# Side-chain changes in a minibinder against a Ly6D-like protein

The target, a lymphocyte antigen 6D-like protein from Cyprininae, poses the problem of covering a chemically mixed surface. Its strands carry aliphatic side chains interspersed with serines, threonines and a few charges, and the adjoining loops add more hydrophobic groups. A binder must bury the nonpolar parts without depriving the polar ones of partners.

Target sequence: MDLQISLFLLFVLFTAGHSFSCYECVSMTGSCSDQKVKTCPSGFSKCTSLTTVTQVGGINQKIKDCTPDCVNGSMNLGIVGTTSVCCNTDLCNVKDAPGIV

Starting binder, a helical protein of 72 residues: DEEIERIGKQMKYYFHYLVMNGPTKKEIRIALEKYRHAIKYFKKYDSSRAKEYLKIFESNYEVLKILEEEKN

Structure prediction before any mutation:
């Protein structure tokens, strides 16, 4: 099973002809443990991981997706903070962006 | 259900980038109006997924109110 899954993943990479993939997640609970692999549409050459944390209820919101452009950054407004993490290799957005606030 | 997920994702992206860019009071007021409309729309749906999004939207709305007050 593990070998067959590994060969299948290699096959997908080769048949996609340099196709680009990212993790996809829209978190409701602050967890992306169920994140999925998404093949990116044409023109989407980066992966992103976004984390927003609020002090109102301590809600931790996460998004992972393909993106056509992305810039690393963070902003802390006191009551709310957000972090944007970008990368450009296959499935590179496996880790959540760090929370700040 | 597909519509709920699409709009929910859009509203979360909107909030993220609004915060990232350091919003003006005017931008916060526009965001408050957009969130009021999204909350009203999602309240029409009787699904657990819509209720999950509503909790996030109401929390984001409260954050936006606090940010607006800070700019007085």
């Amino acid at each position: 099973m593990d070998l067959q899954i590994s060969l299948f993943l290699l096959f997908v990479l080769f048949t996609a002809g340099h196709s680009f993939s990212c993790y996809e997640c829209v978190s409701m609970t602050g967890s992306c443990s169920d994140q999925k692999v998404k093949t990116c549409p044409s023109g989407f050459s980066k992966c992103t991981s976004l984390t927003t944390v609020t002090q109102v209820g301590g809600i931790n919101q996460k998004i992972k997706d393909c993106t056509p452009d992305c810039v690393n950054g963070s902003m802390n407004l006191g009551i709310v903070g957000t972090t944007s993490v970008c990368c450009n290799t296959d499935l590179c957005n496996v880790k959540d962006a760090p929370g700040i606030v | 259900d597909e519509e709920i997920e699409r709009i929910g994702k859009q509203m979360k992206y909107y909030f993220h980038y609004l915060v990232m860019n350091g919003p003006t009071k005017k931008e916060i007021r526009i965001a408050l109006e957009k969130y009021r409309h999204a909350i009203k729309y999602f309240k029409k749906y009787d699904s657990s997924r819509a209720k999950e999004y509503l909790k996030i939207f109401e929390s984001n709305y409260e954050v936006l109110k606090i940010l607006e007050e800070e700019k007085n």

The binder meets the site with helices 1 and 3. Each candidate makes a single change to the parent, meaning the best design up to that point, and is compared with it. All structures and binding outcomes described here come from computation, and none is a measurement.

## 1. Glutamate 33 to valine

The predicted outcome of changing glutamate 33 to valine is essentially no difference in engagement of the target. This helix 2 position makes no lasting contact with the target as either residue, which probably explains why losing the charge matters so little. The parent stays.

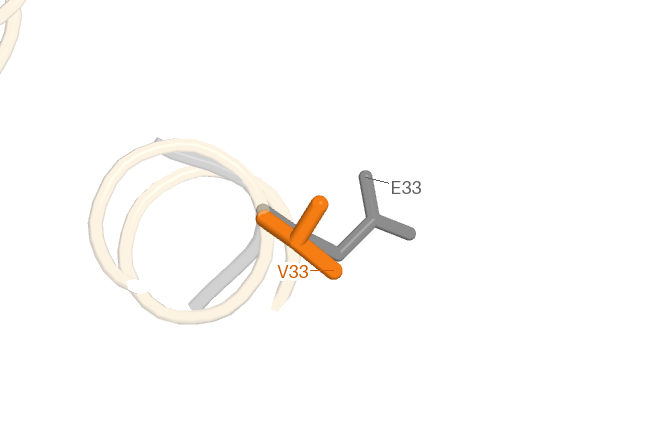
Glutamate 33 to valine, with the old side chain gray and the new one orange; target residues, blue in the close-ups, are too distant to appear. Dashes in these pictures mark polar contacts in a single prediction; the discussion ignores those that don't recur across predictions.

## 2. Phenylalanine 15 to asparagine

Grafting phenylalanine 15 to asparagine onto the parent loosens its predicted grip. In helix 1, Phe15 rests against target Thr52 and Val80, whereas the small, polar asparagine finds no stable partner. The binder also repositions, and its Lys9 loses salt bridges to target Glu24 and Asp65. The ring's nonpolar bulk appears to help seat the helix, and Phe15 is kept.

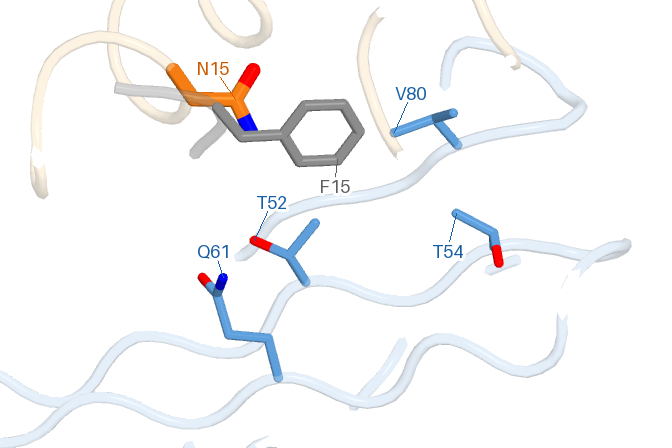
Phenylalanine 15 to asparagine, with target Thr52, Thr54, Gln61 and Val80.

## 3. Lysine 9 to phenylalanine

Engineered into the parent, lysine 9 to phenylalanine weakens modelled binding. Lys9, in helix 1, pairs with target Glu24 and Asp65 and lies against target Val26, although the like charge of target Lys38 is close. Phenylalanine cannot form salt bridges, and it meets target Phe44 and Pro68 instead as the binder moves. The new hydrophobic contacts apparently fail to replace the charge pairing, so Lys9 remains.

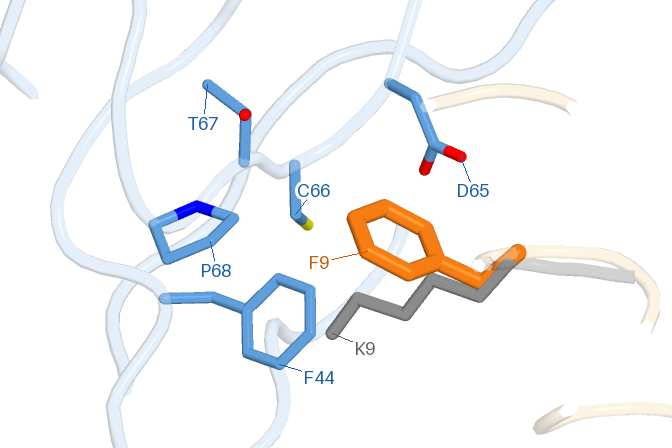
Lysine 9 to phenylalanine, with the old binder overlaid on the new pose, near target Phe44, Asp65 and Pro68.

## 4. Methionine 20 to glutamine

The candidate changing methionine 20 to glutamine is predicted to bind far more loosely than the parent. Met20, in helix 1, lies across target Gly73, Ser74, Thr82, Thr83 and Ser84. With glutamine, no reliable bound arrangement emerges, so its contacts cannot be described. The two side chains have similar reach, which suggests that this patch wants a nonpolar cover despite its hydroxyl groups. The change is dropped.

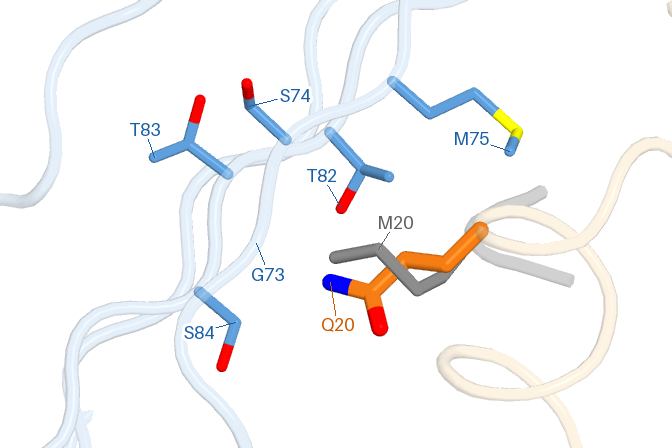
Methionine 20 to glutamine, with target Gly73, Ser74, Met75 and Thr82 to Ser84.

## 5. Proline 23 to isoleucine

With proline 23 changed to isoleucine, the binder's hold is expected to loosen. Both residues only graze target Leu77 from a binder loop. Elsewhere, binder Phe15 and Ser59 gain contact with target Thr54, while binder Lys12 leaves target Gln61 and binder Met20 leaves target Thr83. These exchanges do not clearly explain the result, though proline may help shape the loop. Pro23 is retained.

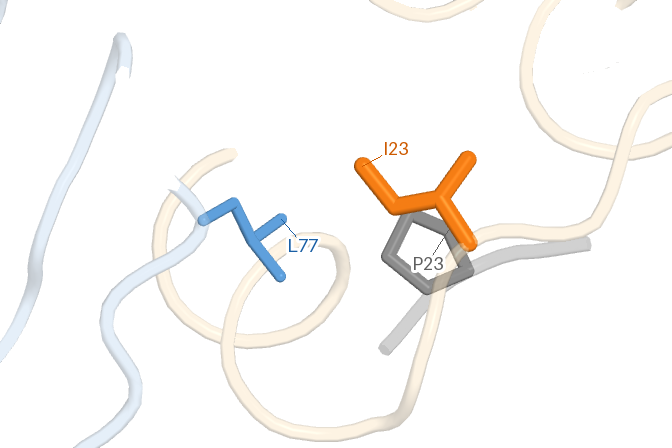
Proline 23 to isoleucine, beside target Leu77.

## 6. Methionine 20 to threonine

For predicted engagement of the target, methionine 20 to threonine brings a large loss. The binder again has no dependable placement. Threonine is short, branched and polar, and probably cannot span the target strands around Gly73 and Thr82 as methionine does. Together with the glutamine candidate, this suggests a need for nonpolar character, perhaps combined with length. Met20 stays.

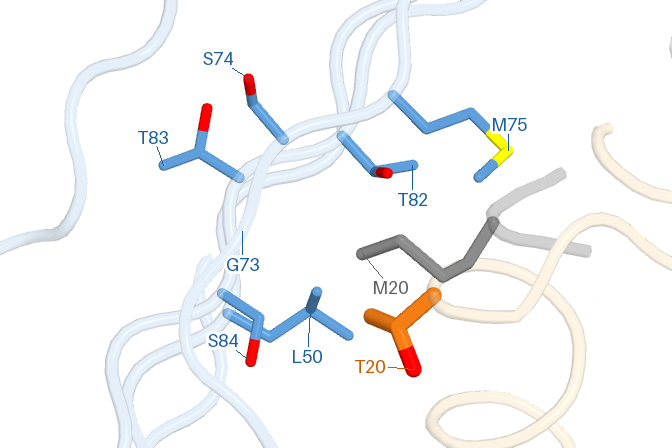
Methionine 20 to threonine, with target Leu50, Gly73 to Met75 and Thr82 to Ser84.

## 7. Glutamate 70 to tryptophan

Introducing glutamate 70 to tryptophan greatly loosens the parent's computed grip. Glu70, late in helix 3, merely brushes target Leu77. Tryptophan settles against target Gly78 and Ile79, but the binder is displaced and its Lys9 parts from target Glu24, Val26 and Asp65. Accommodating a large ring at this edge may come at the expense of the opposite edge. The parent is unchanged.

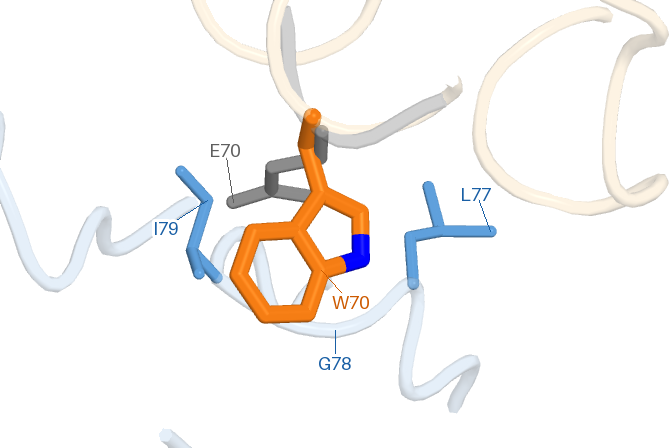
Glutamate 70 to tryptophan, with the old binder overlaid on the new pose, beside target Leu77, Gly78 and Ile79.

## 8. Glutamate 52 to lysine

Built into the parent, glutamate 52 to lysine sharply weakens predicted binding. Glu52, in helix 3, lies against target Met28. The lysine instead forms a salt bridge with target Glu24, and in the altered docking binder Lys9 loses both Glu24 and Asp65 of the target. The added positive charge plausibly competes for an acid that already has a partner. Glu52 is kept.

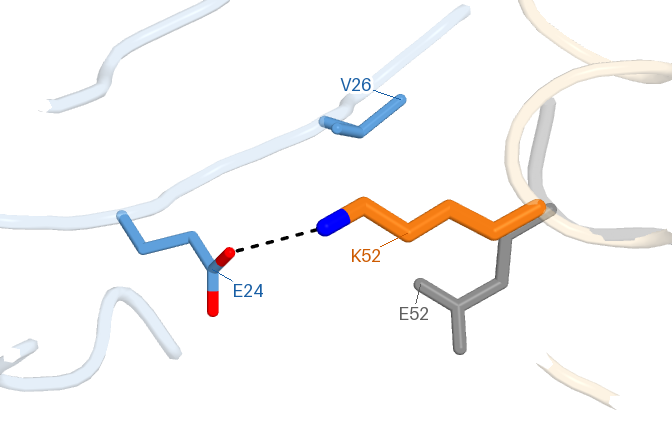
Glutamate 52 to lysine, with the old binder overlaid on the new pose, near target Glu24 and Val26.

## 9. Tyrosine 13 to leucine

The candidate changing tyrosine 13 to leucine is predicted to bind more tightly than the parent. Tyr13, in helix 1, contacts target Leu50 and Ile63 and hydrogen bonds to target Asp65. Leucine keeps only the Ile63 contact, while binder His16 trades a hydrogen bond with target Thr82 for one with target Ser84. A compact aliphatic group may fit this strand surface better than the ring, even without the hydroxyl. This candidate becomes the parent.

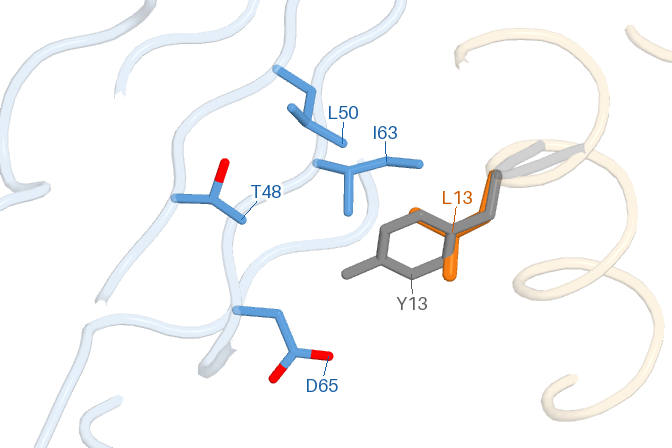
Tyrosine 13 to leucine, with target Thr48, Leu50, Ile63 and Asp65.

## 10. Leucine 13 to alanine

Once leucine 13 is changed to alanine, the binder's hold is expected to loosen greatly. The methyl group loses the contact with target Ile63, the binder slips, and its Lys9 gives up the salt bridges to target Glu24 and Asp65. Position 13 thus seems to prefer an intermediate size, large enough to reach Ile63 but less bulky than tyrosine. Leu13 remains.

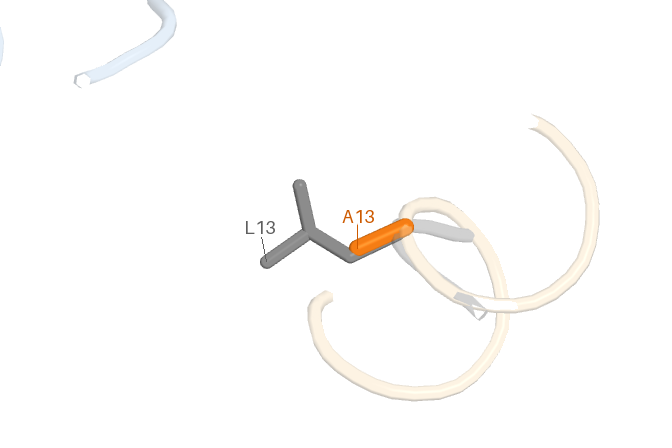
Leucine 13 to alanine, with the old binder overlaid on the new pose and no target residue near enough to show.

## 11. Lysine 12 to leucine

The predicted outcome of lysine 12 to leucine is improved engagement of the target. Lys12, in helix 1, contacts target Val26 and Gln61 and hydrogen bonds to the backbone of target Ser27. Leucine only skims target Val26, Met28, Gln61 and Ile63. Binder Tyr53 now reaches target Val26, and the hydrogen bonding of binder His16 moves from target Thr52 and Ser84 to Thr82. The benefit may come from removing a charge from largely nonpolar surroundings, since leucine itself makes little contact. The change is carried forward.

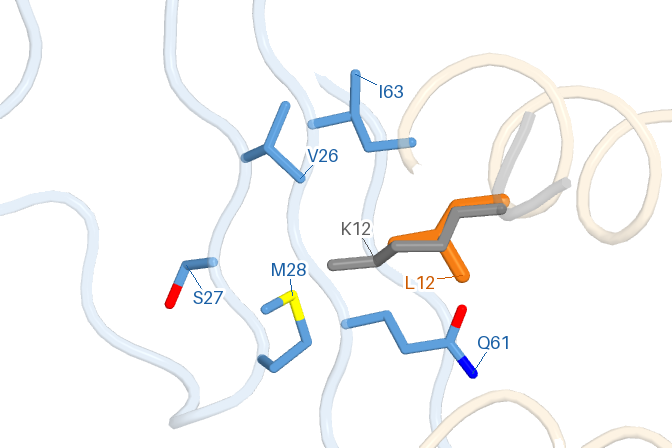
Lysine 12 to leucine, with target Val26, Ser27, Met28, Gln61 and Ile63.

## 12. Serine 48 to lysine

Grafting serine 48 to lysine onto the parent leaves its predicted grip about the same. Neither side chain engages the target persistently from this helix 3 position, so the added charge presumably stays in solvent. The change is not adopted.

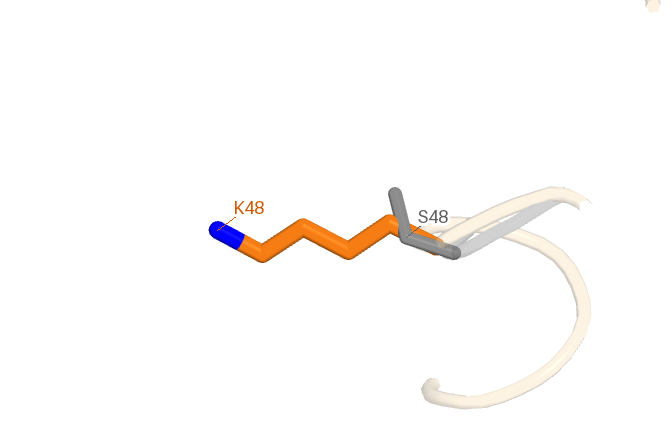
Serine 48 to lysine, with no target residue close enough to draw.

## 13. Glutamate 69 to lysine

Engineered into the parent, glutamate 69 to lysine roughly preserves modelled binding. This helix 3 position has no regular target partner with either charge. The contrast with the same reversal at binder position 52 suggests that location matters more than net charge. The parent stands.

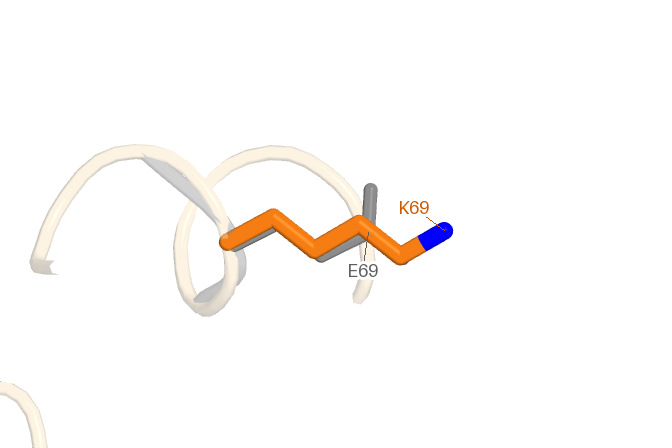
Glutamate 69 to lysine, with no target residue in range.

## 14. Lysine 40 to glutamate

The candidate changing lysine 40 to glutamate is predicted to be on par with the parent. Both residues stay clear of the target on helix 2, so the reversal has no evident interaction to make or break. Lys40 is left in place.

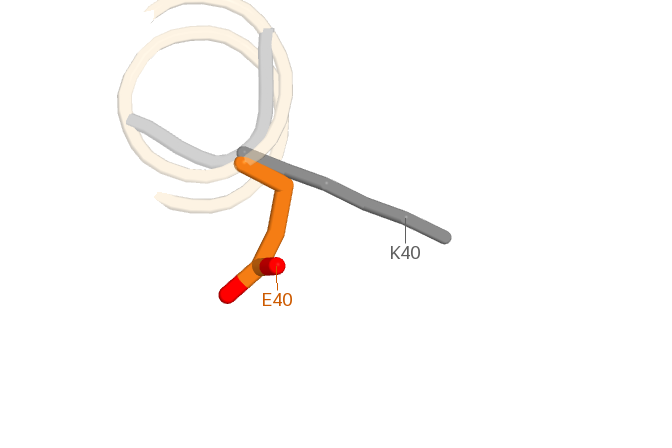
Lysine 40 to glutamate, with no target residue nearby.

## 15. Isoleucine 56 to alanine

Provided isoleucine 56 is changed to alanine, the binder's hold is expected to tighten. Ile56, in helix 3, contacts target Met28, Ile59 and Gln61, and alanine retains only Met28. Its neighbors gain, however: binder Leu12 meets target Met28, binder Lys55 meets target Ile59, and binder Ser59 hydrogen bonds to target Thr54. Binder Met20 loses touch with target Ser84. Trimming the branched side chain probably lets the surrounding residues settle closer. This candidate is the new parent.

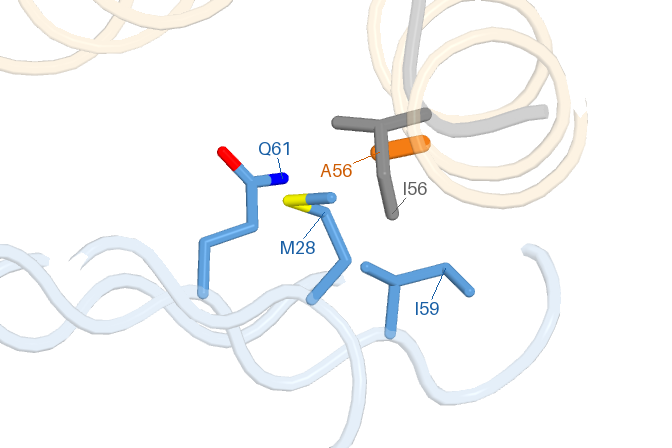
Isoleucine 56 to alanine, with target Met28, Ile59 and Gln61.

## 16. Asparagine 60 to glutamine

Changing asparagine 60 to glutamine makes no appreciable difference to predicted engagement. Either amide hydrogen bonds from helix 3 to target Gln61, so the extra methylene appears to be tolerated. Binder Leu12 gains contact with target Gln61, including a backbone hydrogen bond, and binder Glu52 with target Met28, without evident benefit. Asn60 stays.

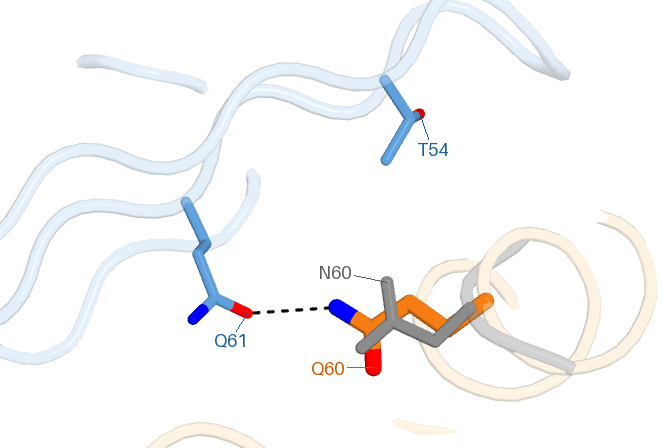
Asparagine 60 to glutamine, with target Thr54 and Gln61.

## 17. Leucine 67 to serine

Introducing leucine 67 to serine leaves the parent's computed grip much as it was. Leu67, in helix 3, leans on target Leu77 and Ile79, whereas serine scarcely reaches Ile79. Binder Arg49 picks up target Met28. The lost hydrophobic contact may be peripheral, with binder Val19 and Ile66 still covering the same loop. The parent keeps Leu67.

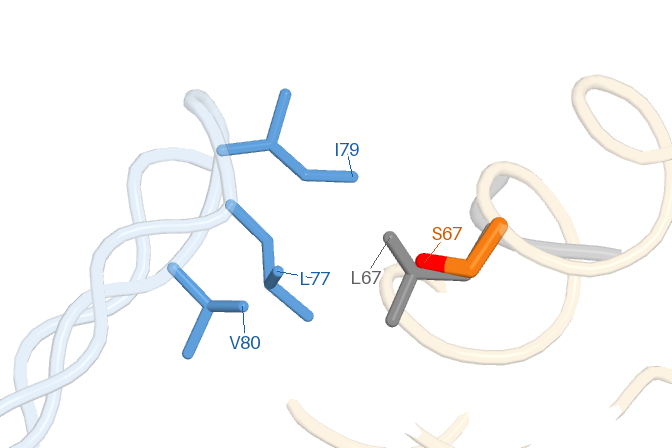
Leucine 67 to serine, with target Leu77, Ile79 and Val80.

## 18. Leucine 12 to arginine

Built into the parent, leucine 12 to arginine weakens predicted binding. Leu12 lies against target Met28. Arginine instead contacts target Gln61 and Ile63 and hydrogen bonds to target Thr52 and Gln61, including the backbone of the latter, but forms no salt bridge. As with lysine at this position, the polar interactions may not repay the cost of stripping water from a charged group. Leu12 is retained.

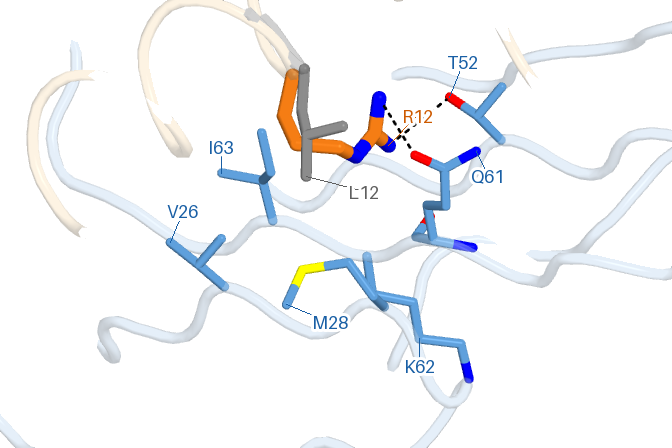
Leucine 12 to arginine, with target Val26, Met28, Thr52, Gln61 and Ile63.

## 19. Glutamate 62 to phenylalanine

The candidate changing glutamate 62 to phenylalanine is predicted to bind about as well as the parent. Both side chains lie against target Val56 from helix 3. The ring finds no further partner, which may explain why its greater hydrophobicity brings no advantage. The change is not carried forward.

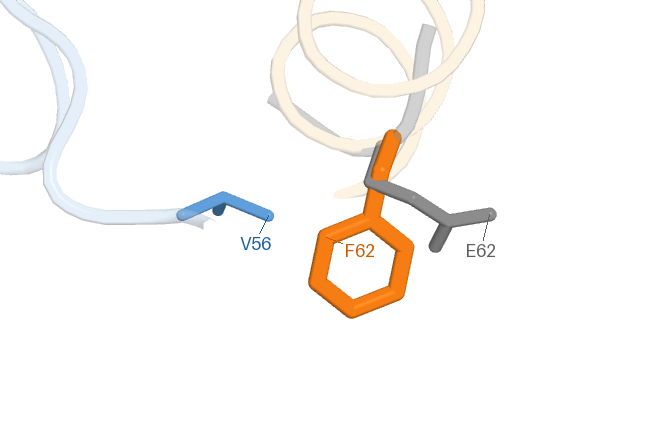
Glutamate 62 to phenylalanine, beside target Val56.

## The final design and what the target wants

The best design overall combines tyrosine 13 to leucine, lysine 12 to leucine and isoleucine 56 to alanine. It is predicted to bind far better than the starting binder, with a confidently modelled interface.

Final sequence: DEEIERIGKQMLLYFHYLVMNGPTKKEIRIALEKYRHAIKYFKKYDSSRAKEYLKAFESNYEVLKILEEEKN

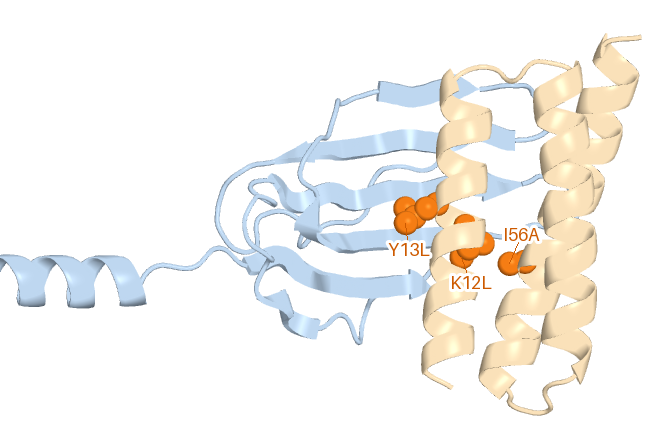
The final complex, with the target pale blue, the binder pale orange and the side chains that differ from the start as orange spheres.

On binder helix 1, the predictions favor a positive charge at position 9 for target Glu24 and Asp65, an uncharged aliphatic residue at 12 near target Met28, and a medium-sized hydrophobe at 13 against target Ile63. They also favor phenylalanine at 15 over target Thr52 and Val80, methionine at 20 across the target strands bearing Gly73 and Thr82, and proline at 23 in the following loop. Binder His16 and Val19 contribute contacts but are untested.

On binder helix 3, the predictions favor a small residue at 56, with Ser59 hydrogen bonding to target Thr54 and either amide at 60 pairing with target Gln61. Binder positions 62 and 67 tolerate the substitutions tried, as do the noncontacting positions 33, 40, 48 and 69.

The predictions disfavor polar replacements at binder positions 15 and 20, positive charge at 12 or 52, alanine at 13, and a large ring at 9 or 70. Added contacts are no guarantee of improvement, and every candidate that repositions the binder and breaks the salt bridges of its position 9 is predicted to bind more weakly.